Researcher: The target is an oxidoreductase from Gammaproteobacteria, or possibly one domain of it: MDNTISIINGAAHYDPNDHWQLVLDDEVIPEGINAVVSWVRWQQCASDRARAKNYYGVVLAPDDDPAILVNELAKIPLIALQFPSFRDGRAYSQATVLRTRYHFQGDLRAVGDVLRDQLSLMRHCGFSSFKVREDKPVCDALKGLEVFDKIYARSVTHPQPRFRRSATGDN

The starting minibinder is: MERLSREEIRERVREILREAIRRVRETDDPDEVLEVMFDMRSKIVELVPEDDSDFFSDLMLEARAELIEAHEEAVAERARQ

Structure prediction before any mutation:
């Protein structure tokens, strides 16, 4: 069971109408969905994307360098970053680079082995939506994001998350 | 490779959590609190086998709750001074 949580206007919501679907390179893109595809396929589909009523997003493998997307970032509404295991930390770095170095403004989505405990850390790295792996009610997963809001609501020194501020000494 | 027992993992988590609590009690900066949580998770995840993600998730949620409680207590104490 997939539980999609999205940050909309600064607040976390269960998204029952999520239309984004990962489509493998050897699969036909279904009608009526927003397709998330590899970088190679995204480039190959330029004509289709220009004519389509639905949006195309890009998924990166954990070893992909986000720099490959730089010249097209304004055209990409969603980038999905993969967690092959809850133990894998590479996507956190990809997200941070996309937000702080390249200033990506679109939806940055965590997919794969995504556990409830990770959501606050993922938001700290700049993720804005999450496909949570576990078969638990969405409200339990939303509790993880409450930690993030609670911490920042109390602070007068840093009321906004790091990814919305100018570059600091923190890397 | 070597698999620690759950009780051995809990003992190591207590040590990791103690240091994390010390750090979060000393700051009012929410970025530092989240950085401490990130560091703590990175250490705990190395102790737990990949096939025991439910145990890992339970450990992390418990540790996070204690960390946040300790931070809140320290902030409240400083506000009273």
């Amino acid at each position: 069971m997939d539980n999609t949580i999205s940050i909309i206007n600064g607040a976390a919501h269960y998204d029952p109408n999520d239309h984004w679907q990962l489509v493998l390179d050897d699969e036909v893109i279904p009608e009526g969905i927003n397709a998330v595809v590899s970088w190679v396929r995204w480039q190959q589909c330029a004509s289709d994307r220009a004519r389509a009523k639905n949006y195309y997003g890009v998924v990166l493998a954990p070893d992909d360098d986000p720099a490959i997307l730089v010249n097209e970032l304004a055209k990409i509404p969603l980038i999905a970053l993969q967690f092959p295991s809850f133990r894998d930390g590479r996507a956190y770095s990809q997200a941070t680079v996309l937000r702080t170095r390249y200033h990506f403004q679109g939806d940055l989505r965590a997919v794969g082995d995504v556990l409830r405990d990770q959501l606050s850390l993922m938001r700290h790295c700049g993720f804005s939506s999450f496909k949570v792996r576990e078969d638990k009610p969405v409200c339990d997963a939303l509790k993880g994001l409450e930690v993030f809001d609670k911490i920042y609501a109390r602070s007068v020194t840093h009321p906004q998350p790091r990814f919305r501020r100018s570059a600091t000494g923190d890397n | 490779m070597e698999r620690l027992s759950r009780e051995e993992i809990r003992e190591r988590v207590r040590e990791i959590l103690r240091e994390a609590i010390r750090r979060v009690r000393e700051t009012d900066d929410p970025d530092e609190v989240l950085e401490v949580m990130f560091d703590m998770r990175s250490k705990i995840v190395e102790l737990v086998p990949e096939d025991d993600s439910d145990f890992f998730s339970d450990l992390m949620l418990e540790a996070r709750a204690e960390l946040i409680e300790a931070h809140e207590e320290a902030v409240a104490e400083r506000a009273r001074q």

Modeller: All the structures and effects here come from prediction rather than measurement, so real binding may differ.

Researcher: The first trial is Ile68Trp, in the binder's third helix. What happens?

Modeller: The predicted effect is about neutral. Tryptophan lies against the target's Val147 and Ile151, just as isoleucine does, so the larger ring finds no new partner. Elsewhere, binder Ser57 loses its hydrogen bond to target Arg116. The starting design remains the baseline.

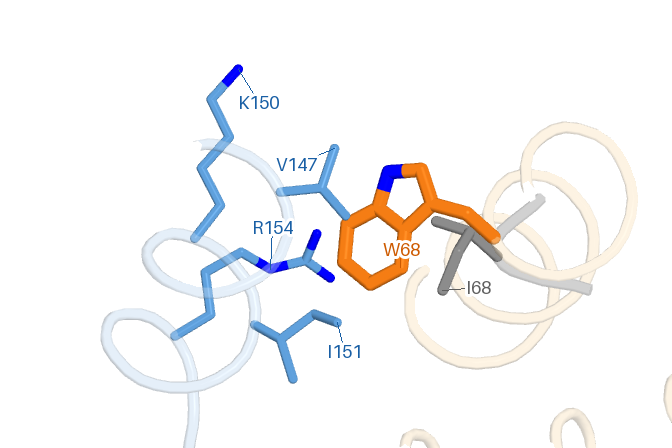
Ile68Trp beside target Val147, Lys150, Ile151 and Arg154, with the old side chain gray, the new one orange and target residues blue. Only one of the repeated predictions is pictured each time, with dashes for its possible hydrogen bonds; a bond that most other predictions lack is treated as absent in the text.

Researcher: What about Val45Lys in the second helix, together with Leu61Pro in the third?

Modeller: The pair has a strongly negative predicted effect and is dropped. In the baseline, Val45 rests on target Phe86 and Arg87, and Leu61 on target Asp117. The variant cannot be placed reliably on the target. Lysine could repel Arg87, and proline tends to break helices, but either swap could be responsible.

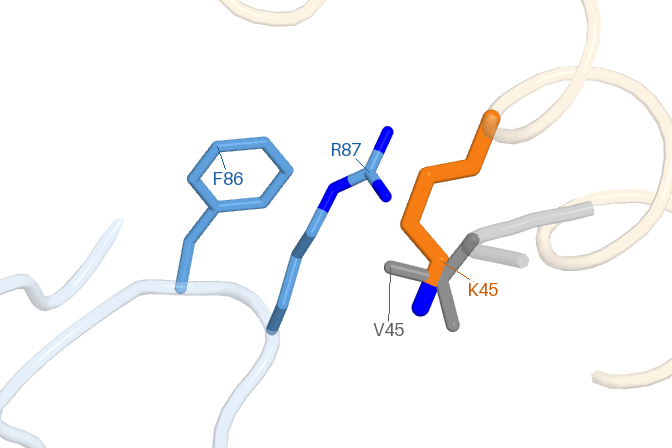
Val45Lys with target Phe86 and Arg87.

Researcher: And Asp29Leu with Val33Asn?

Modeller: The predicted effect is negative, so neither is kept. Asp29, in a binder loop, hydrogen bonds to target His158, which a leucine side chain cannot do. Val33, in the second helix, only grazes target Ile151, and asparagine is a more polar neighbour for it. The variant's position is too uncertain to show what matters.

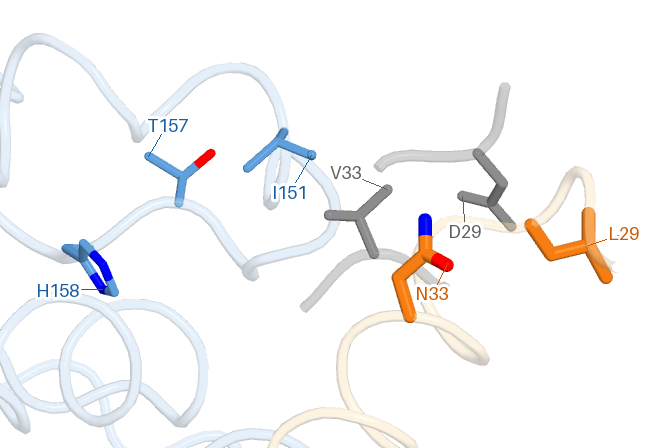
Asp29Leu and Val33Asn near target Ile151, Thr157 and His158.

Researcher: Suppose we combine Asp29Gln and Arg41Met.

Modeller: That comes out negative in the prediction, and the baseline stands. Arg41, in the binder's second helix, hydrogen bonds to the backbone of target Phe86, forms a salt bridge with Asp117 and lies along Gln118 and Leu121. Methionine lacks the charged tip for those polar bonds. However, Asp29 changes too, and there is no dependable model of the complex to separate the effects.

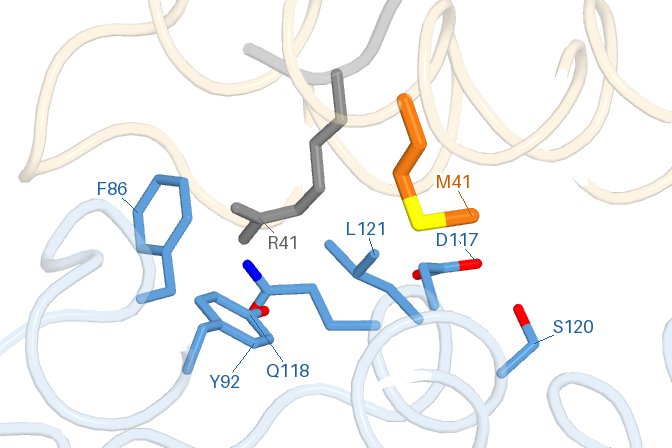
Arg41Met among target Phe86, Tyr92, Asp117, Gln118, Ser120 and Leu121.

Researcher: How does Ile68Met do?

Modeller: Essentially no change is predicted, and Ile68 stays. Methionine covers the same target residues, Val147 and Ile151. Since branched, aromatic and flexible side chains all fare alike, this patch seems to accept hydrophobic residues of quite different shapes.

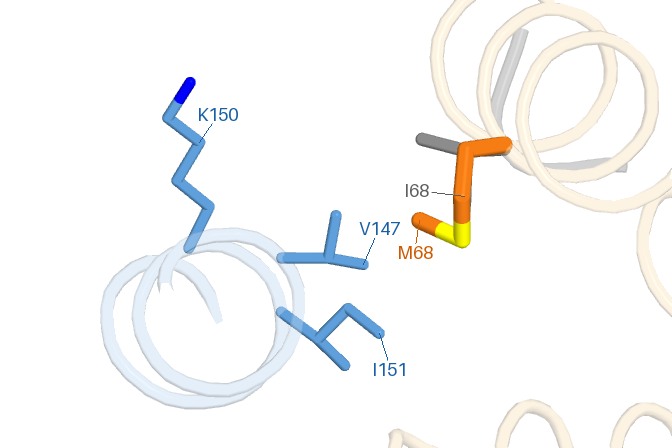
Ile68Met beside target Val147, Lys150 and Ile151.

Researcher: What comes of Arg41Ala plus Ser57Asp?

Modeller: A large negative effect is predicted, and the pair is discarded. Alanine cannot reproduce Arg41's bonds to target Asp117 and the Phe86 backbone. In the third helix, aspartate replaces a serine that hydrogen bonds to target Arg116. With no trustworthy arrangement for the complex, this trial cannot apportion the loss.

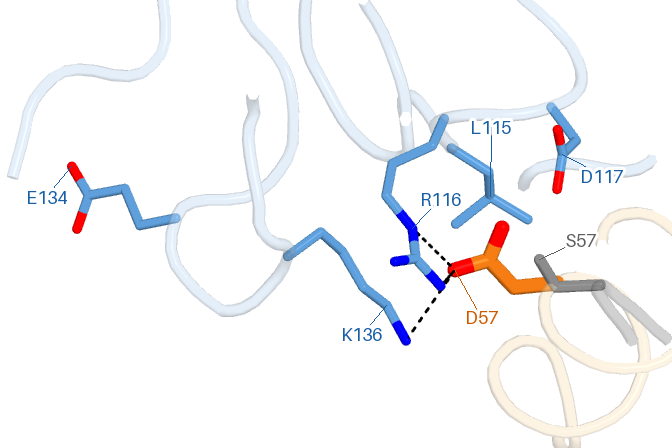
Ser57Asp near target Leu115, Arg116, Asp117, Glu134 and Lys136.

Researcher: Next is Leu34Phe, in the second helix.

Modeller: The predicted effect is strongly positive. Leucine touches the target's His124, Phe148 and Tyr152. Phenylalanine keeps those and also reaches Ser120, Leu121 and Ile151, so its broad ring appears to fill this largely hydrophobic pocket more completely. Binder Arg64 also gains a hydrogen bond to the backbone of target Gly144. The Phe34 design becomes the baseline.

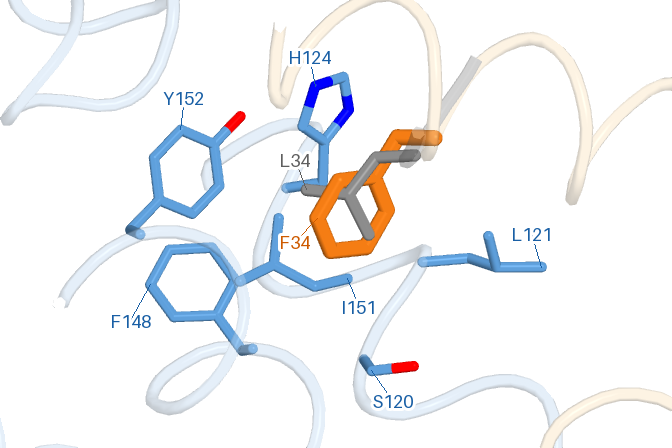
Leu34Phe among target Ser120, Leu121, His124, Phe148, Ile151 and Tyr152.

Researcher: On that baseline, what do Arg41Met and Phe56Leu do together?

Modeller: Their predicted effect is strongly negative, and both are left out. Methionine cannot make Arg41's salt bridge to target Asp117, while leucine removes a ring in the binder's third helix that sits against target Phe86. The variant has no reliable placement. Every loss of Arg41 so far has gone badly, though always alongside another swap.

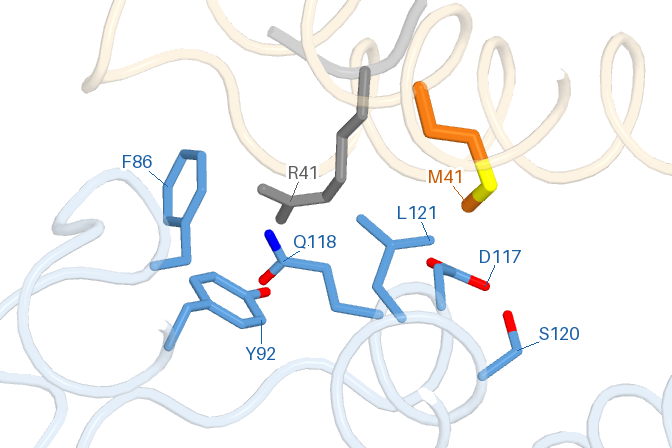
Arg41Met with target Phe86, Tyr92, Asp117, Gln118, Ser120 and Leu121.

Researcher: What about Glu50Met, in the loop between the second and third helices?

Modeller: Here the predicted effect is negative. Glutamate hydrogen bonds to target Ser85 and leans on Arg87. Methionine keeps the Arg87 contact but loses the hydrogen bond, and binder Arg64 loses its bond to target Gly144. An acidic group probably suits a site between a hydroxyl and an arginine better, so Glu50 stays.

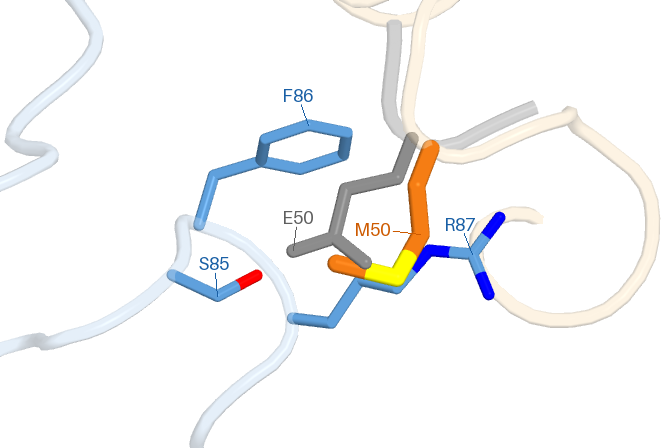
Glu50Met beside target Ser85, Phe86 and Arg87.

Researcher: And Glu46Gln, toward the end of the second helix?

Modeller: It is roughly neutral in the prediction, leaving the baseline unchanged. Glutamate forms a salt bridge with target Arg87, whereas uncharged glutamine merely brushes it. That bridge apparently adds little, perhaps because water competes well for both charges.

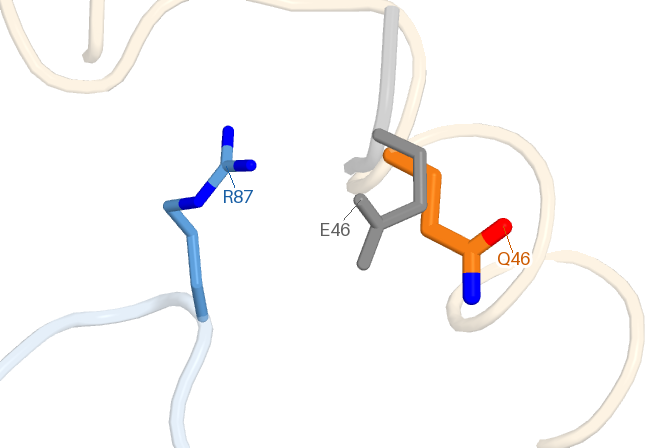
Glu46Gln next to target Arg87.

Researcher: How does Phe38Asn fare?

Modeller: The predicted effect is negative, by a large margin. From the binder's second helix, Phe38 nestles against target Tyr92, Leu121 and Cys125. Asparagine is small and polar and only just reaches Leu121, probably leaving a hydrophobic surface uncovered. Binder Asp54 is no longer close to the like charge of target Asp135, but that evidently does not compensate. Phe38 is retained.

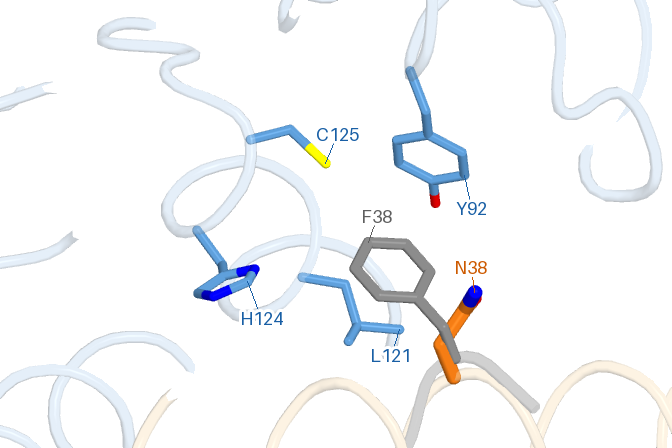
Phe38Asn among target Tyr92, Leu121, His124 and Cys125.

Researcher: What does Ser57Asp do on its own?

Modeller: It has a positive predicted effect and joins the baseline. With Phe34 in place, serine makes only glancing contact with target Leu115, Arg116 and Asp117. Aspartate settles against Leu115 and Arg116, hydrogen bonds to the backbone of Arg116 and Asp117, and forms salt bridges with Arg116 and Lys136. These gains seem to outweigh its closeness to the negative Asp117.

Binder Asp54 also gains a salt bridge to target Arg133, and binder Arg64 shifts its hydrogen bond from Gly144 to the Asp117 backbone. The result points to Arg41Ala as the trouble in the earlier pair, although that design lacked Phe34.

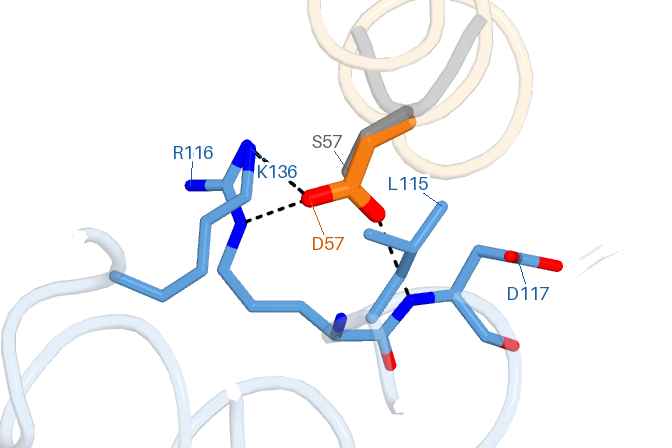
Ser57Asp with target Leu115, Arg116, Asp117 and Lys136.

Researcher: What about Phe56Tyr?

Modeller: The prediction shows a strongly negative effect, so Phe56 stays. Both rings touch target Phe86, but tyrosine contacts Leu115 in place of Asp117. Binder Arg41 loses its salt bridge to Asp117, and binder Phe34 loses contact with target Leu121. The added hydroxyl may be hard to accommodate, disturbing the interactions around it.

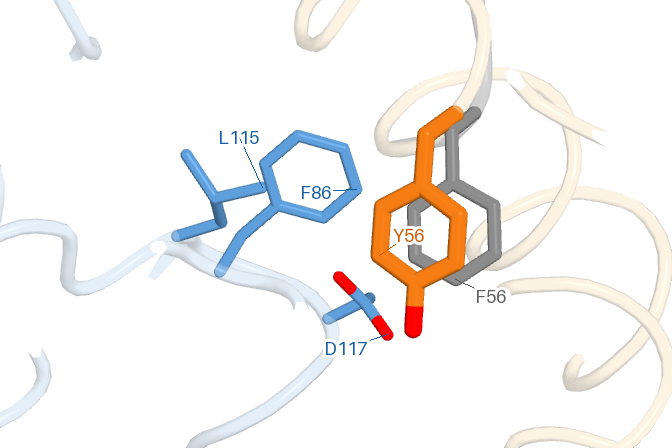
Phe56Tyr beside target Phe86, Leu115 and Asp117.

Researcher: And Asp57Trp?

Modeller: A strongly negative effect is predicted, and Asp57 is kept. Tryptophan cannot replace aspartate's salt bridges to target Arg116 and Lys136, and is poorly suited to its backbone hydrogen bonds. Bulk may also hurt, but the variant's placement is too uncertain to tell.

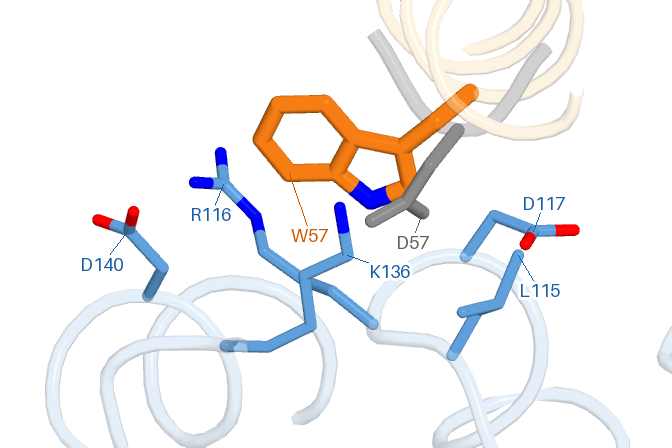
Asp57Trp near target Leu115, Arg116, Asp117, Lys136 and Asp140.

Researcher: What happens with Leu61Phe, one helical turn further on?

Modeller: Its predicted effect is negative, and the baseline holds. Leucine now rests on target Arg116, and phenylalanine keeps that contact while reaching Asp140. But binder Asp57 loses its hydrogen bonds to the backbone of target Arg116 and Asp117, and its contact with Leu115. The ring seems to gain its reach at the expense of a more useful neighbour.

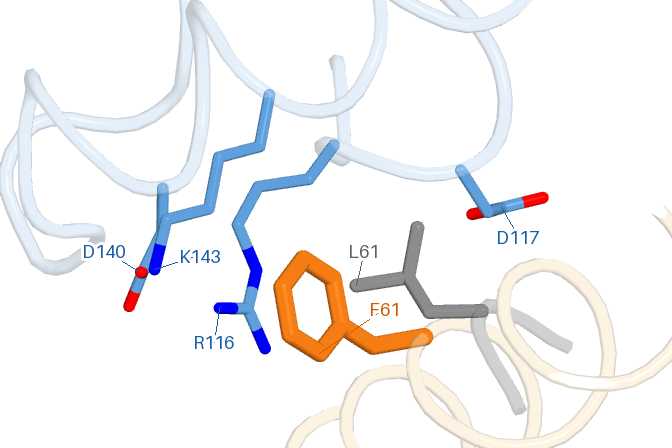
Leu61Phe among target Arg116, Asp117, Asp140 and Lys143.

Researcher: How about Leu61Ile with Arg64Ile, both in the third helix?

Modeller: Together they have a positive predicted effect, and both enter the baseline. Ile61 touches target Asp117 as well as Arg116, and Asp57 keeps its bonds. Ile64 gives up arginine's hydrogen bonds to target Ser120 and the Asp117 backbone, and sits against Val147 instead. Binder Pro30 and Glu72 lose contacts with target His158 and Arg154, respectively. Better nonpolar packing may outweigh these losses, but neither swap can be credited alone.

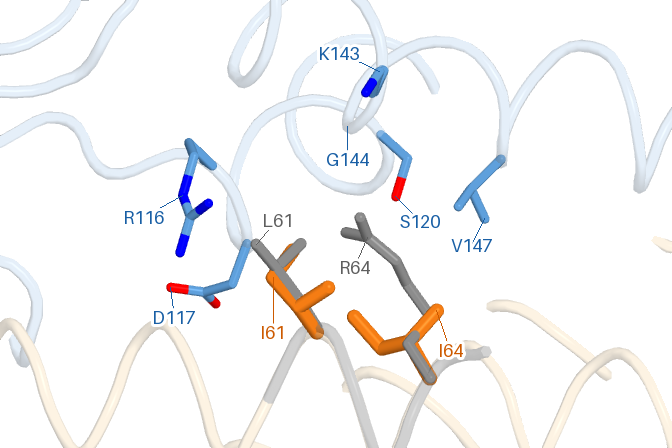
Leu61Ile and Arg64Ile with target Arg116, Asp117, Ser120, Lys143, Gly144 and Val147.

Researcher: What does Phe38Trp do?

Modeller: The effect is predicted to be negative, so phenylalanine remains. Tryptophan meets the same target residues, Tyr92, Leu121 and Cys125, while binder Arg41 loses contact with target Gln118. That small difference does not clearly explain the result. Considering asparagine too, the site seems to prefer a hydrophobic group of about phenylalanine's size.

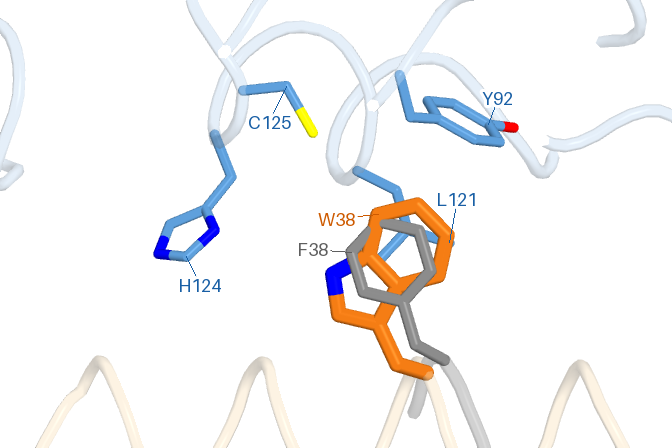
Phe38Trp among target Tyr92, Leu121, His124 and Cys125.

Researcher: And Met37Tyr with Arg41Glu, both in the second helix?

Modeller: The predicted effect is large and negative, and neither is adopted. Methionine touches target Leu121, and tyrosine adds Ser120, Phe148 and a hydrogen bond to the Asp117 backbone. Glu41 hydrogen bonds to target Gln118 and touches Leu121, but arginine's bonds to Asp117 and the Phe86 backbone are gone. Binder Pro30 and Asp31 also lose hold of target Tyr152. Reversing the charge near Asp117 is a plausible cause, though the tyrosine could contribute.

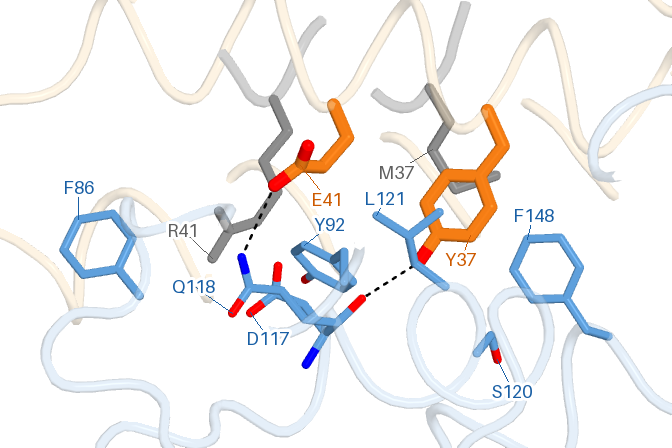
Met37Tyr and Arg41Glu among target Phe86, Tyr92, Asp117, Gln118, Ser120, Leu121 and Phe148.

Researcher: Which design is best overall?

Modeller: The one carrying Leu34Phe, Ser57Asp, Leu61Ile and Arg64Ile. It is predicted to be far better than the start, and its interface is modelled with confidence. Its sequence is: MERLSREEIRERVREILREAIRRVRETDDPDEVFEVMFDMRSKIVELVPEDDSDFFDDLMIEAIAELIEAHEEAVAERARQ

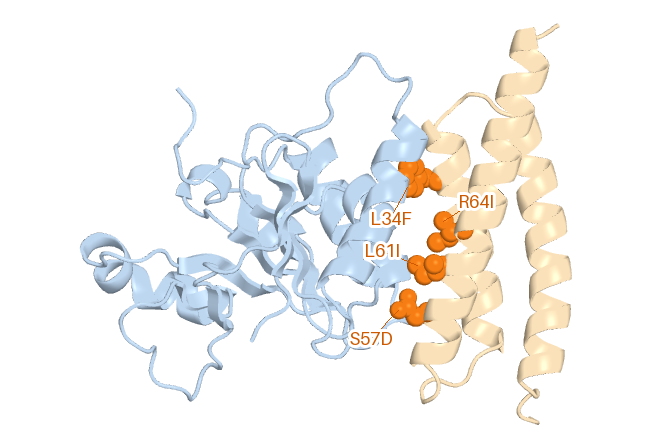
The final complex, with the target pale blue, the binder pale orange and side chains that differ from the start as orange spheres.

Researcher: So what does this target want from a binder?

Modeller: The predictions favor well-fitted aromatic rings beside a group of charged contacts. Phenylalanine suits binder position 34, in the pocket around target His124, Phe148 and Tyr152. It also suits position 38, against Tyr92, Leu121 and Cys125, and position 56, against Phe86.

Around target Arg116 and Asp117, they favor aspartate at binder position 57, where it can reach both the backbone and positive side chains. Arginine at 41 appears important for pairing with Asp117, although it is never swapped alone. Glutamate at 50 keeps a hydrogen bond to target Ser85, and isoleucines at 61 and 64 are favored as a pair. Position 68 tolerates varied hydrophobic residues, and 46 can spare its charge.

The predictions argue against a small polar residue or tryptophan at 38, an added hydroxyl at 56, and bulky rings at 57 or 61. Extra contacts seem to help only when the side chain fits without costing its neighbours their key bonds.